# Design review: a nanobody against a YlxR family protein

The target is a YlxR family protein from Chloroflexota.

Target sequence: MAKKGRRKHIPQRTCVVCRRIFPKREVNRIVRSPEGEVHYDPTGKAPGRGAYLCNDIACWEKAVTGNFLDRALKTKLTPAQRAALQEELERRKALPGQTSRSG

Starting nanobody, numbered sequentially from its first residue: QVQLQESGGGLVQAGGSLRLSCAASGRTDSIKVAGWFRQAPGKEREFVATILWRSGGTYYTDSVKGRFTISRDNAKNTVYLQMNSLKPDDTAVYYCAADDINLGFPTDEDDYDYWGQGTQVTVSS

The predicted pose of the binder on its target:
Amino acid sequence: MAKKGRRKHIPQRTCVVCRRIFPKREVNRIVRSPEGEVHYDPTGKAPGRGAYLCNDIACWEKAVTGNFLDRALKTKLTPAQRAALQEELERRKALPGQTSRSG
Amino acid sequence: QVQLQESGGGLVQAGGSLRLSCAASGRTDSIKVAGWFRQAPGKEREFVATILWRSGGTYYTDSVKGRFTISRDNAKNTVYLQMNSLKPDDTAVYYCAADDINLGFPTDEDDYDYWGQGTQVTVSS
Repeated sequence: MAKKGRRKHIPQRTCVVCRRIFPKREVNRIVRSPEGEVHYDPTGKAPGRGAYLCNDIACWEKAVTGNFLDRALKTKLTPAQRAALQEELERRKALPGQTSRSG
Repeated sequence: QVQLQESGGGLVQAGGSLRLSCAASGRTDSIKVAGWFRQAPGKEREFVATILWRSGGTYYTDSVKGRFTISRDNAKNTVYLQMNSLKPDDTAVYYCAADDINLGFPTDEDDYDYWGQGTQVTVSS
């Protein structure tokens, strides 16, 4: 079978908060669907406009409380959408391998 | 509020060259990034190249690197795709795309809100 997926480089994305550049597989996509729903997209393939966050918890905290996602997604997040993203942030803070250094 | 119109497509023999143009109108002062995508018959639309409007930084898909050059003329609000050493596999409808936010390396369709209607490029063997 041909190795169509073997590539020399991987698309990169900029974290909307820290502005550092990461390989696409190392960032987390937040999507605004064509219908205007904003949610975390673990597949990376949901239709709509994407904005990306690195794995740094501090970047997630700023994204959820500030306007970084609103700017990147060209919308105003509703309180419900922010609450859902806050829940995802809390899951990430509770991951077993994330007994963080200070957080 | 940004309109895009491609031109320059056509029929060309393999090994030949073609230059595509994409003229922007409307709120062109808001453009931060522009790019080209293509869709071959029966396939999904795929990324070809992108250019950051202010810095001029470019990024290309592997299959066109070294053969295609994206450029822009900010004064004319126009994006170009110079296509050299064309292959039959380059046959597709080519779409110009633009966006008013710079998200880094915008290689996905969902990084672009504004789209042209496309121009046909056919490369015969």

All structures and binding outcomes described here were computed, and none was measured in the laboratory.

## CDR3 against Arg13, Arg49 and Ala72

The first variant carried two CDR3 mutations, Leu103→Tyr and Phe105→Pro. With both present, the binder's hold on the target was predicted to stay about the same, so the starting design remained the current lead. Leu103 had lightly touched the target's Thr14, Arg49, Gly50 and Ala72, whereas Tyr103 packed against Val16 and Ala72. Phe105 had made a backbone hydrogen bond to Arg13, and Pro105 packed on Ile21 instead. The whole pose shifted: the binder's Asp108 gained packing on Arg13, while its Tyr59 lost packing on His9. These gains and losses may have offset each other.

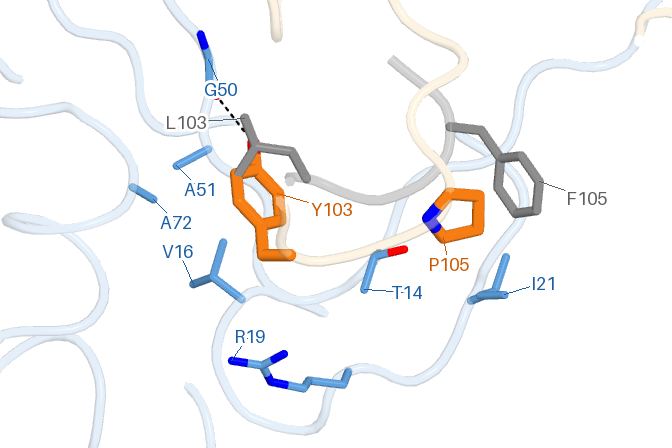
Leu103→Tyr and Phe105→Pro near target Val16, Ile21 and Ala72, with the old side chains gray, the new ones orange and the target blue. In every panel, a dashed line is a polar contact in that particular model; the discussion ignores those that don't recur across predictions.

Next came Asp99→Glu, Phe105→His and Thr107→Gln, all in CDR3. When these were introduced, the complex was predicted to be weaker, and the starting design stayed in the lead. Asp99 had formed salt bridges with the target's Arg49 and Lys74, while the backbone of residue 105 and Thr107 had each hydrogen-bonded to Arg13. The model gave no dependable placement for the replacements. Glutamate keeps the negative charge but is longer, which may have disturbed a close fit; the variant cannot separate that from the other two changes.

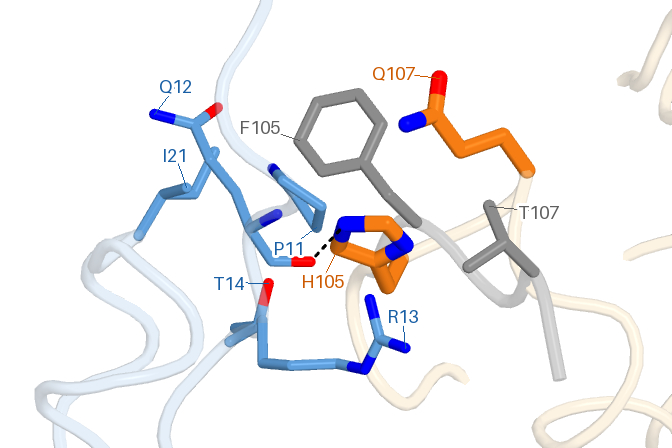
Phe105→His and Thr107→Gln beside target Gln12, Arg13 and Thr14.

Asp99→Ile and Asp110→Tyr were then paired. If both were engineered into the binder, the target was expected to find it a looser partner, so the lead did not change. Asp99 was the residue bridging Arg49 and Lys74, and Asp110, further along CDR3, packed on the target's Gly48. No reliable new contacts could be read. An uncharged isoleucine cannot form salt bridges, which probably contributed.

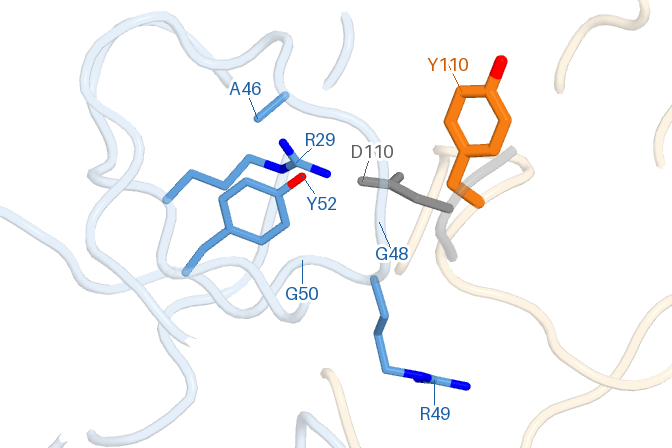
Asp110→Tyr near target Gly48, Arg49 and Gly50.

It was Leu103→Arg and Phe105→Trp that were evaluated next, and the resulting binder was predicted to be looser than the current lead, still the starting design. Leu103 had sat lightly among Thr14, Arg49, Gly50 and Ala72, and residue 105 had held Arg13 through its backbone. The modelled pose was too uncertain to show what replaced them. Placing a positive charge close to the target's Arg49 plausibly caused repulsion.

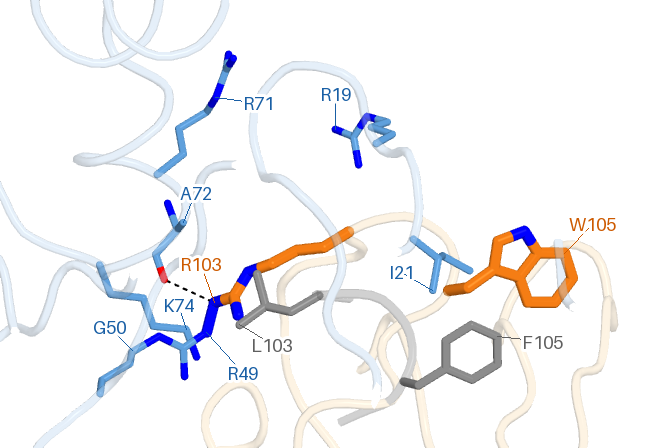
Leu103→Arg and Phe105→Trp near target Arg49, Gly50 and Ala72.

With Ile101→Gln and Thr107→Trp in CDR3, the binder's predicted hold on the target loosened, and the starting design was kept. Ile101 had packed on Ala72, in a target helix, and Thr107 had hydrogen-bonded to Arg13. Neither new residue had a trustworthy position. Polar glutamine is likely a poorer match than isoleucine for the small, nonpolar Ala72, though the tryptophan may share the blame.

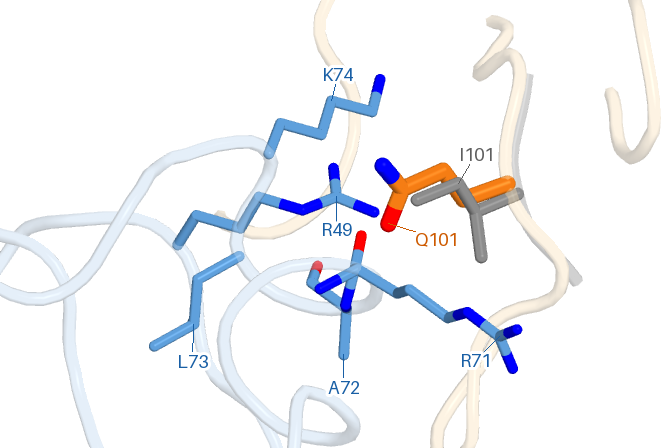
Ile101→Gln near target Ala72 and Lys74, with the variant laid onto the earlier design's pose.

When Leu103→Ile and Asp110→Gly were introduced together, the complex was predicted to be far tighter, and this variant became the current lead. Ile103 packed on the target's Arg13 and Tyr52 and gained a backbone-to-backbone hydrogen bond with Thr14, where Leu103 had made only light contacts. Gly110 gave up the packing of Asp110 on Gly48 and merely grazed Gly48 and Arg49. The better-seated Ile103 may explain much of the gain, but the two mutations were not tested apart.

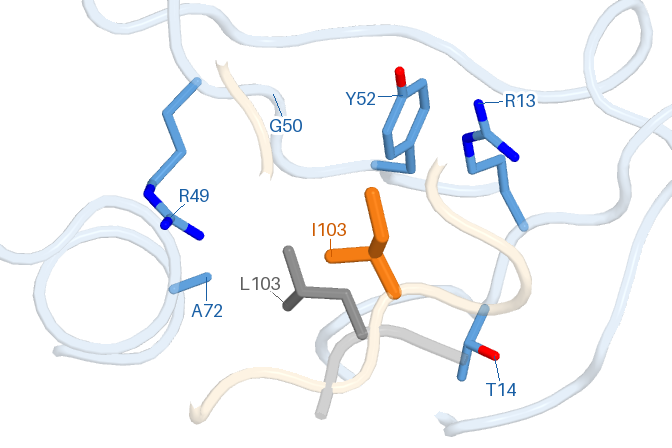
Leu103→Ile beside target Arg13, Thr14 and Tyr52.

## CDR2 and the far side of CDR3

The following variant joined Arg54→Ser in CDR2 to Pro106→Gln in CDR3. If both were built in, the target was predicted to find the binder a looser partner, and the lead carrying Ile103 and Gly110 stayed. Residue 54 had no lasting target contact before or after. Pro106 had brushed Arg13, and Gln106 lost even that, while Ile103 no longer packed on Arg13. These small changes only partly account for the result.

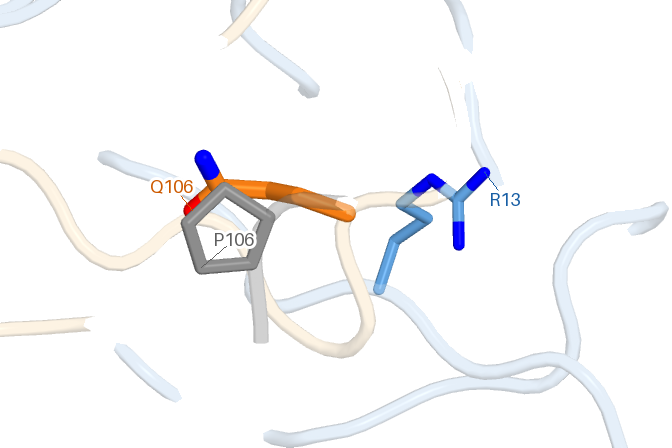
Pro106→Gln near target Arg13.

Tyr59→Leu in CDR2 was combined with Phe105→Tyr and Asp113→Tyr in CDR3. The resulting binder was predicted to be much looser than the current lead, which was retained. Tyr59 had packed on His9 and Pro11 and hydrogen-bonded to the backbone of His9. Residue 105 had made backbone hydrogen bonds to Gln12 and Arg13, and Asp113 had formed salt bridges with Arg49 and Lys74. The variant's interface could not be resolved with confidence. Losing the negative charge at 113 probably hurt, but three changes came at once.

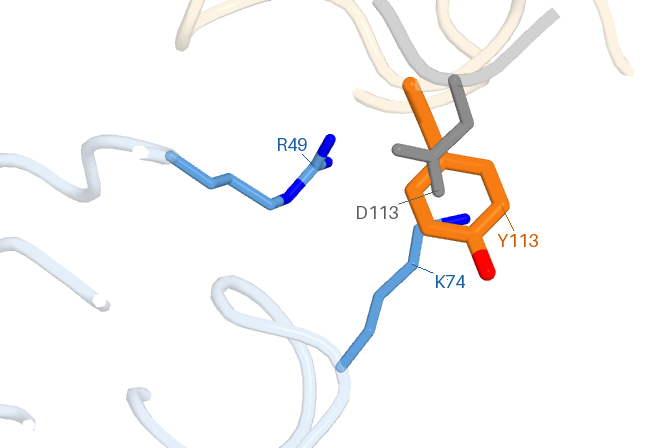
Asp113→Tyr near target Arg49 and Lys74.

## The CDR3 tip along His9, Gln12 and Arg13

With Asp100→Glu, Phe105→Asp and Thr107→Pro present, the binder's hold on the target was predicted to tighten, and this variant became the current lead. Glu100 preserved the salt bridge with Lys74. Asp105 kept the backbone pairing with Gln12, and its side chain added hydrogen bonds to His9 and to the backbone of Gln12; its own backbone now bonded to His9 rather than Arg13. Pro107, like Thr107, only touched Arg13. Nearby, Pro106 gained a backbone hydrogen bond and Asp108 a salt bridge, both to Arg13, and Ile103 packed on Gly50. Tyr59 lost its packing on Pro11, and Asn102 its backbone bond to Arg19. The polar side chain at 105 is a likely contributor, though not an isolated one.

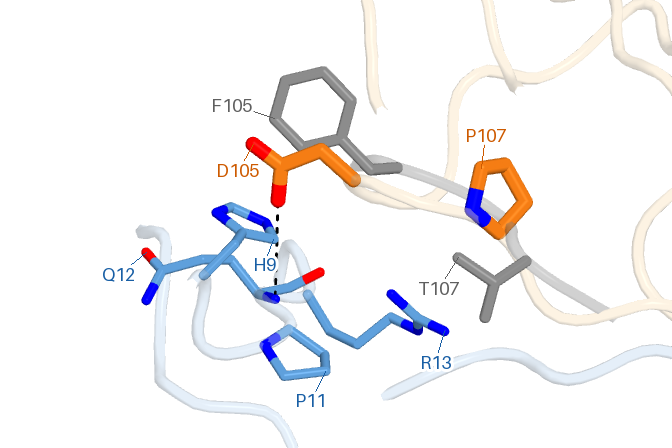
Phe105→Asp and Thr107→Pro beside target His9, Gln12 and Arg13.

Pro106→Gln returned, this time with Asp108→Asn. When both were introduced, the complex was predicted to be tighter, and the variant took over as the current lead. Gln106 kept the backbone hydrogen bond to Arg13. Asn108 gave up salt bridges with Arg13 and Lys24 for light contacts with those residues, Arg29 and Tyr52. Elsewhere, Asp105 gained packing on Pro11 and Asp113 on Lys74, while Ile103 lost its packing on Gly50. The contacts do not clearly explain why losing the salt bridges accompanied a gain.

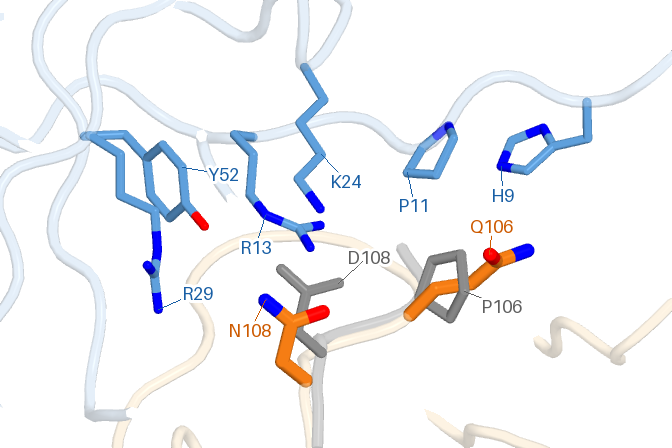
Pro106→Gln and Asp108→Asn near target Arg13, Lys24, Arg29 and Tyr52.

Gly104→Val and Asp111→Glu were the next CDR3 pair. If both were engineered in, the target was predicted to find the binder a much looser partner, so the lead stood. Gly104 had lain lightly against Gln12 and Arg13. Asp111 had hydrogen-bonded through its backbone to Arg49 and through its side chain to the backbone of Gly50. No firm arrangement emerged for the variant. Added bulk at 104 may have crowded the strand, but the Asp111 change could also have mattered.

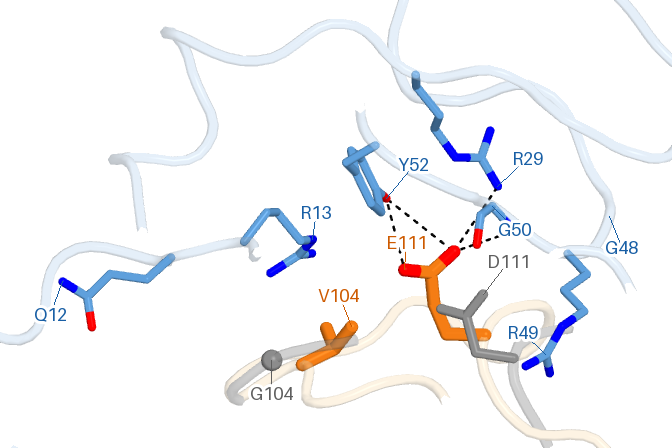
Gly104→Val and Asp111→Glu near target Gln12, Arg13, Arg49 and Gly50.

Asp105→Leu and Gln106→Asn were evaluated together, and the resulting binder was predicted to be much looser than the current lead, which was kept. Asp105 had hydrogen-bonded to His9, Gln12 and Arg13 through its side chain and backbone, and Gln106 had held Arg13 through its backbone. The replacements could not be placed reliably. Leucine's side chain cannot make hydrogen bonds, a probable part of the loss.

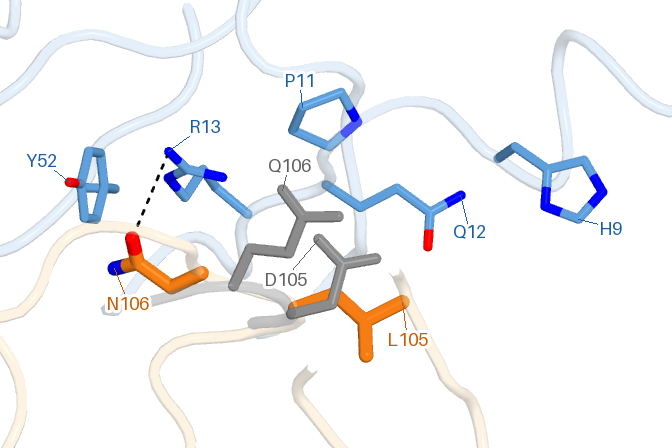
Asp105→Leu and Gln106→Asn near target His9, Gln12 and Arg13.

With Gly104→Leu, Asn108→Gly and Tyr112→Asp present, the binder's hold was predicted to loosen greatly, leaving the lead unchanged. All three original residues had made only light contacts: Gly104 with Gln12 and Arg13, Asn108 with Arg13, Lys24, Arg29 and Tyr52, and Tyr112 with Arg49. The variant had no dependable pose. Leucine's bulk at 104 is one possible cause, but the contacts cannot settle it.

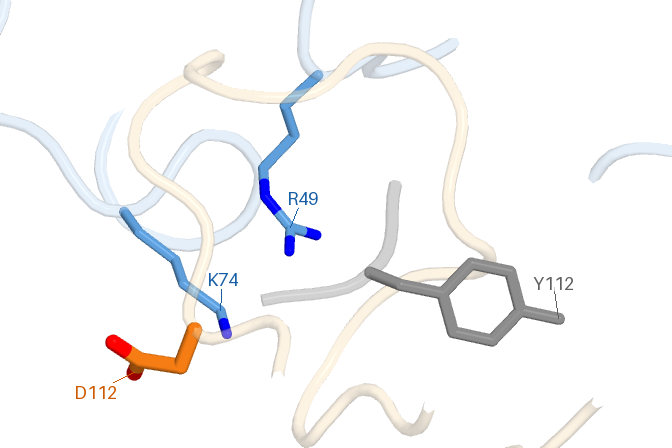
Tyr112→Asp near target Arg49 and Lys74, with the variant laid onto the earlier design's pose.

## CDR2 and the Arg49–Lys74 patch

When Tyr59→Val in CDR2 and Glu100→Gln in CDR3 were introduced, the complex was predicted to be far weaker, and the lead was retained. Tyr59 had packed on His9, which Val59 barely reached. Glu100 had formed a salt bridge with Lys74; Gln100 still hydrogen-bonded to and packed on that lysine, but without the charge. Loss of the aromatic ring and loss of the charge are both plausible causes.

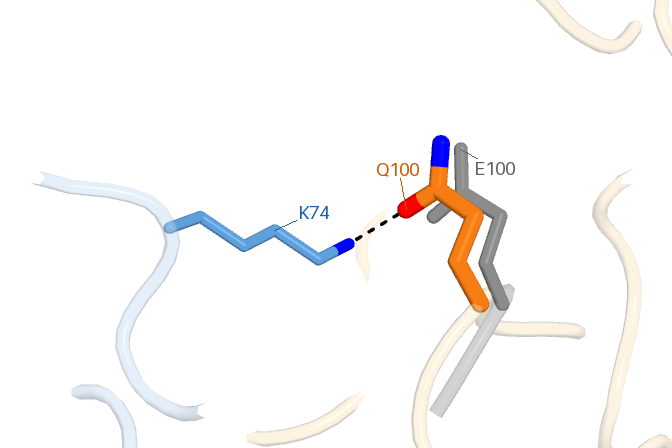
Glu100→Gln beside target Lys74.

Gly110→Ile and Asp113→Glu followed, both in CDR3. If both were built in, the target was expected to find the binder a far looser partner, and the lead held its place. Gly110 had skimmed Gly48 and Arg49, while Asp113 had bridged Arg49 and Lys74. The new contacts were not modelled with confidence. Because glutamate keeps the charge, a size mismatch at either position is the likelier explanation.

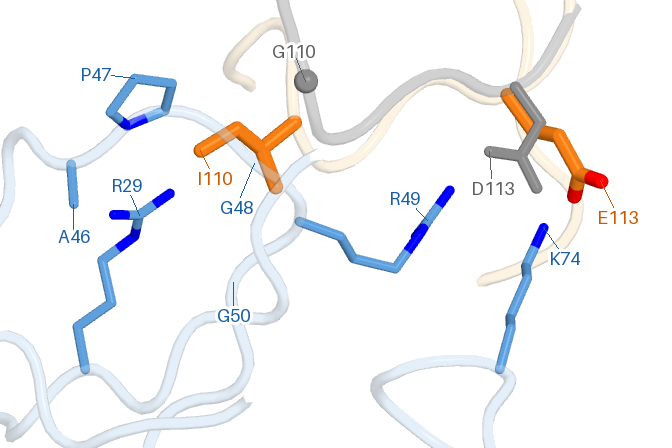
Gly110→Ile and Asp113→Glu near target Gly48, Arg49 and Lys74, with the variant laid onto the earlier design's pose.

Ile101→Thr and Asp105→Tyr were evaluated as a pair, and the resulting binder was predicted to be much looser than the current lead, which again stayed. Ile101 had packed on Ala72 and Lys74, and Asp105 had hydrogen-bonded to His9, Gln12 and Arg13. Neither replacement settled into a credible position. Threonine offers less nonpolar surface, and tyrosine replaces a compact acid with a bulky ring; either could have contributed.

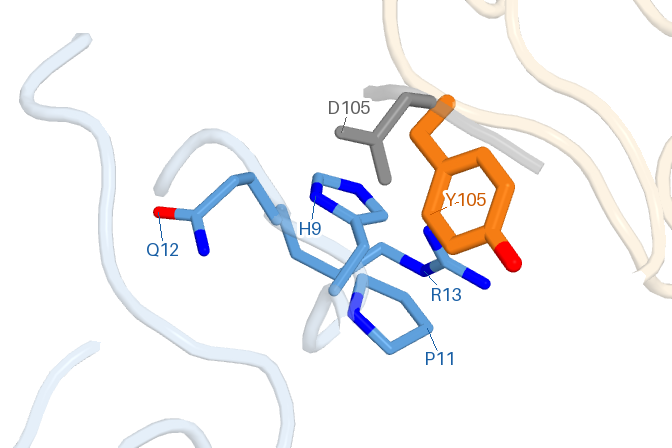
Asp105→Tyr near target His9, Gln12 and Arg13, with the variant laid onto the earlier design's pose.

## The final design

The best design overall was the variant that brought in Gln106 and Asn108, on top of Glu100, Ile103, Asp105, Pro107 and Gly110. It was predicted to bind far more tightly than the starting nanobody.

Final sequence: QVQLQESGGGLVQAGGSLRLSCAASGRTDSIKVAGWFRQAPGKEREFVATILWRSGGTYYTDSVKGRFTISRDNAKNTVYLQMNSLKPDDTAVYYCAADEINIGDQPNEGDYDYWGQGTQVTVSS

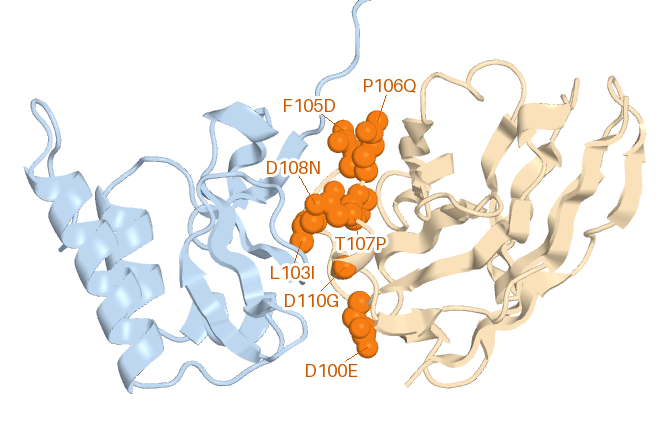
The whole final complex, with the target pale blue, the binder pale orange and the side chains that differ from the start shown as orange spheres.

## What this target wants from a binder

The predictions favor acidic side chains facing the target's Arg49 and Lys74: Asp at 99 and 113, and Glu at 100. Glutamate at 99 or 113 appeared only in weaker combinations, so a matching charge alone may not suffice. Position 101 favors a nonpolar isoleucine against Ala72; Gln and Thr both accompanied losses.

At 103, Ile accompanied the largest gain, Tyr made no difference and Arg accompanied a loss. At 105, Asp suits the polar stretch from His9 to Arg13, whereas His, Trp, Tyr and Leu all appeared in weaker variants. Tyr59 is worth keeping against His9, and Asp111 against Arg49 and Gly50, though each was tested only alongside other changes.

Bulk is best avoided at 104, where Gly is favored, and at 110, where Gly accompanied a gain and Tyr and Ile losses. Gln106 appeared in both a weaker and a tighter variant, so its value seems to depend on its surroundings. Since every variant combined mutations, these remain modelled preferences, and single changes would be the clearest next test.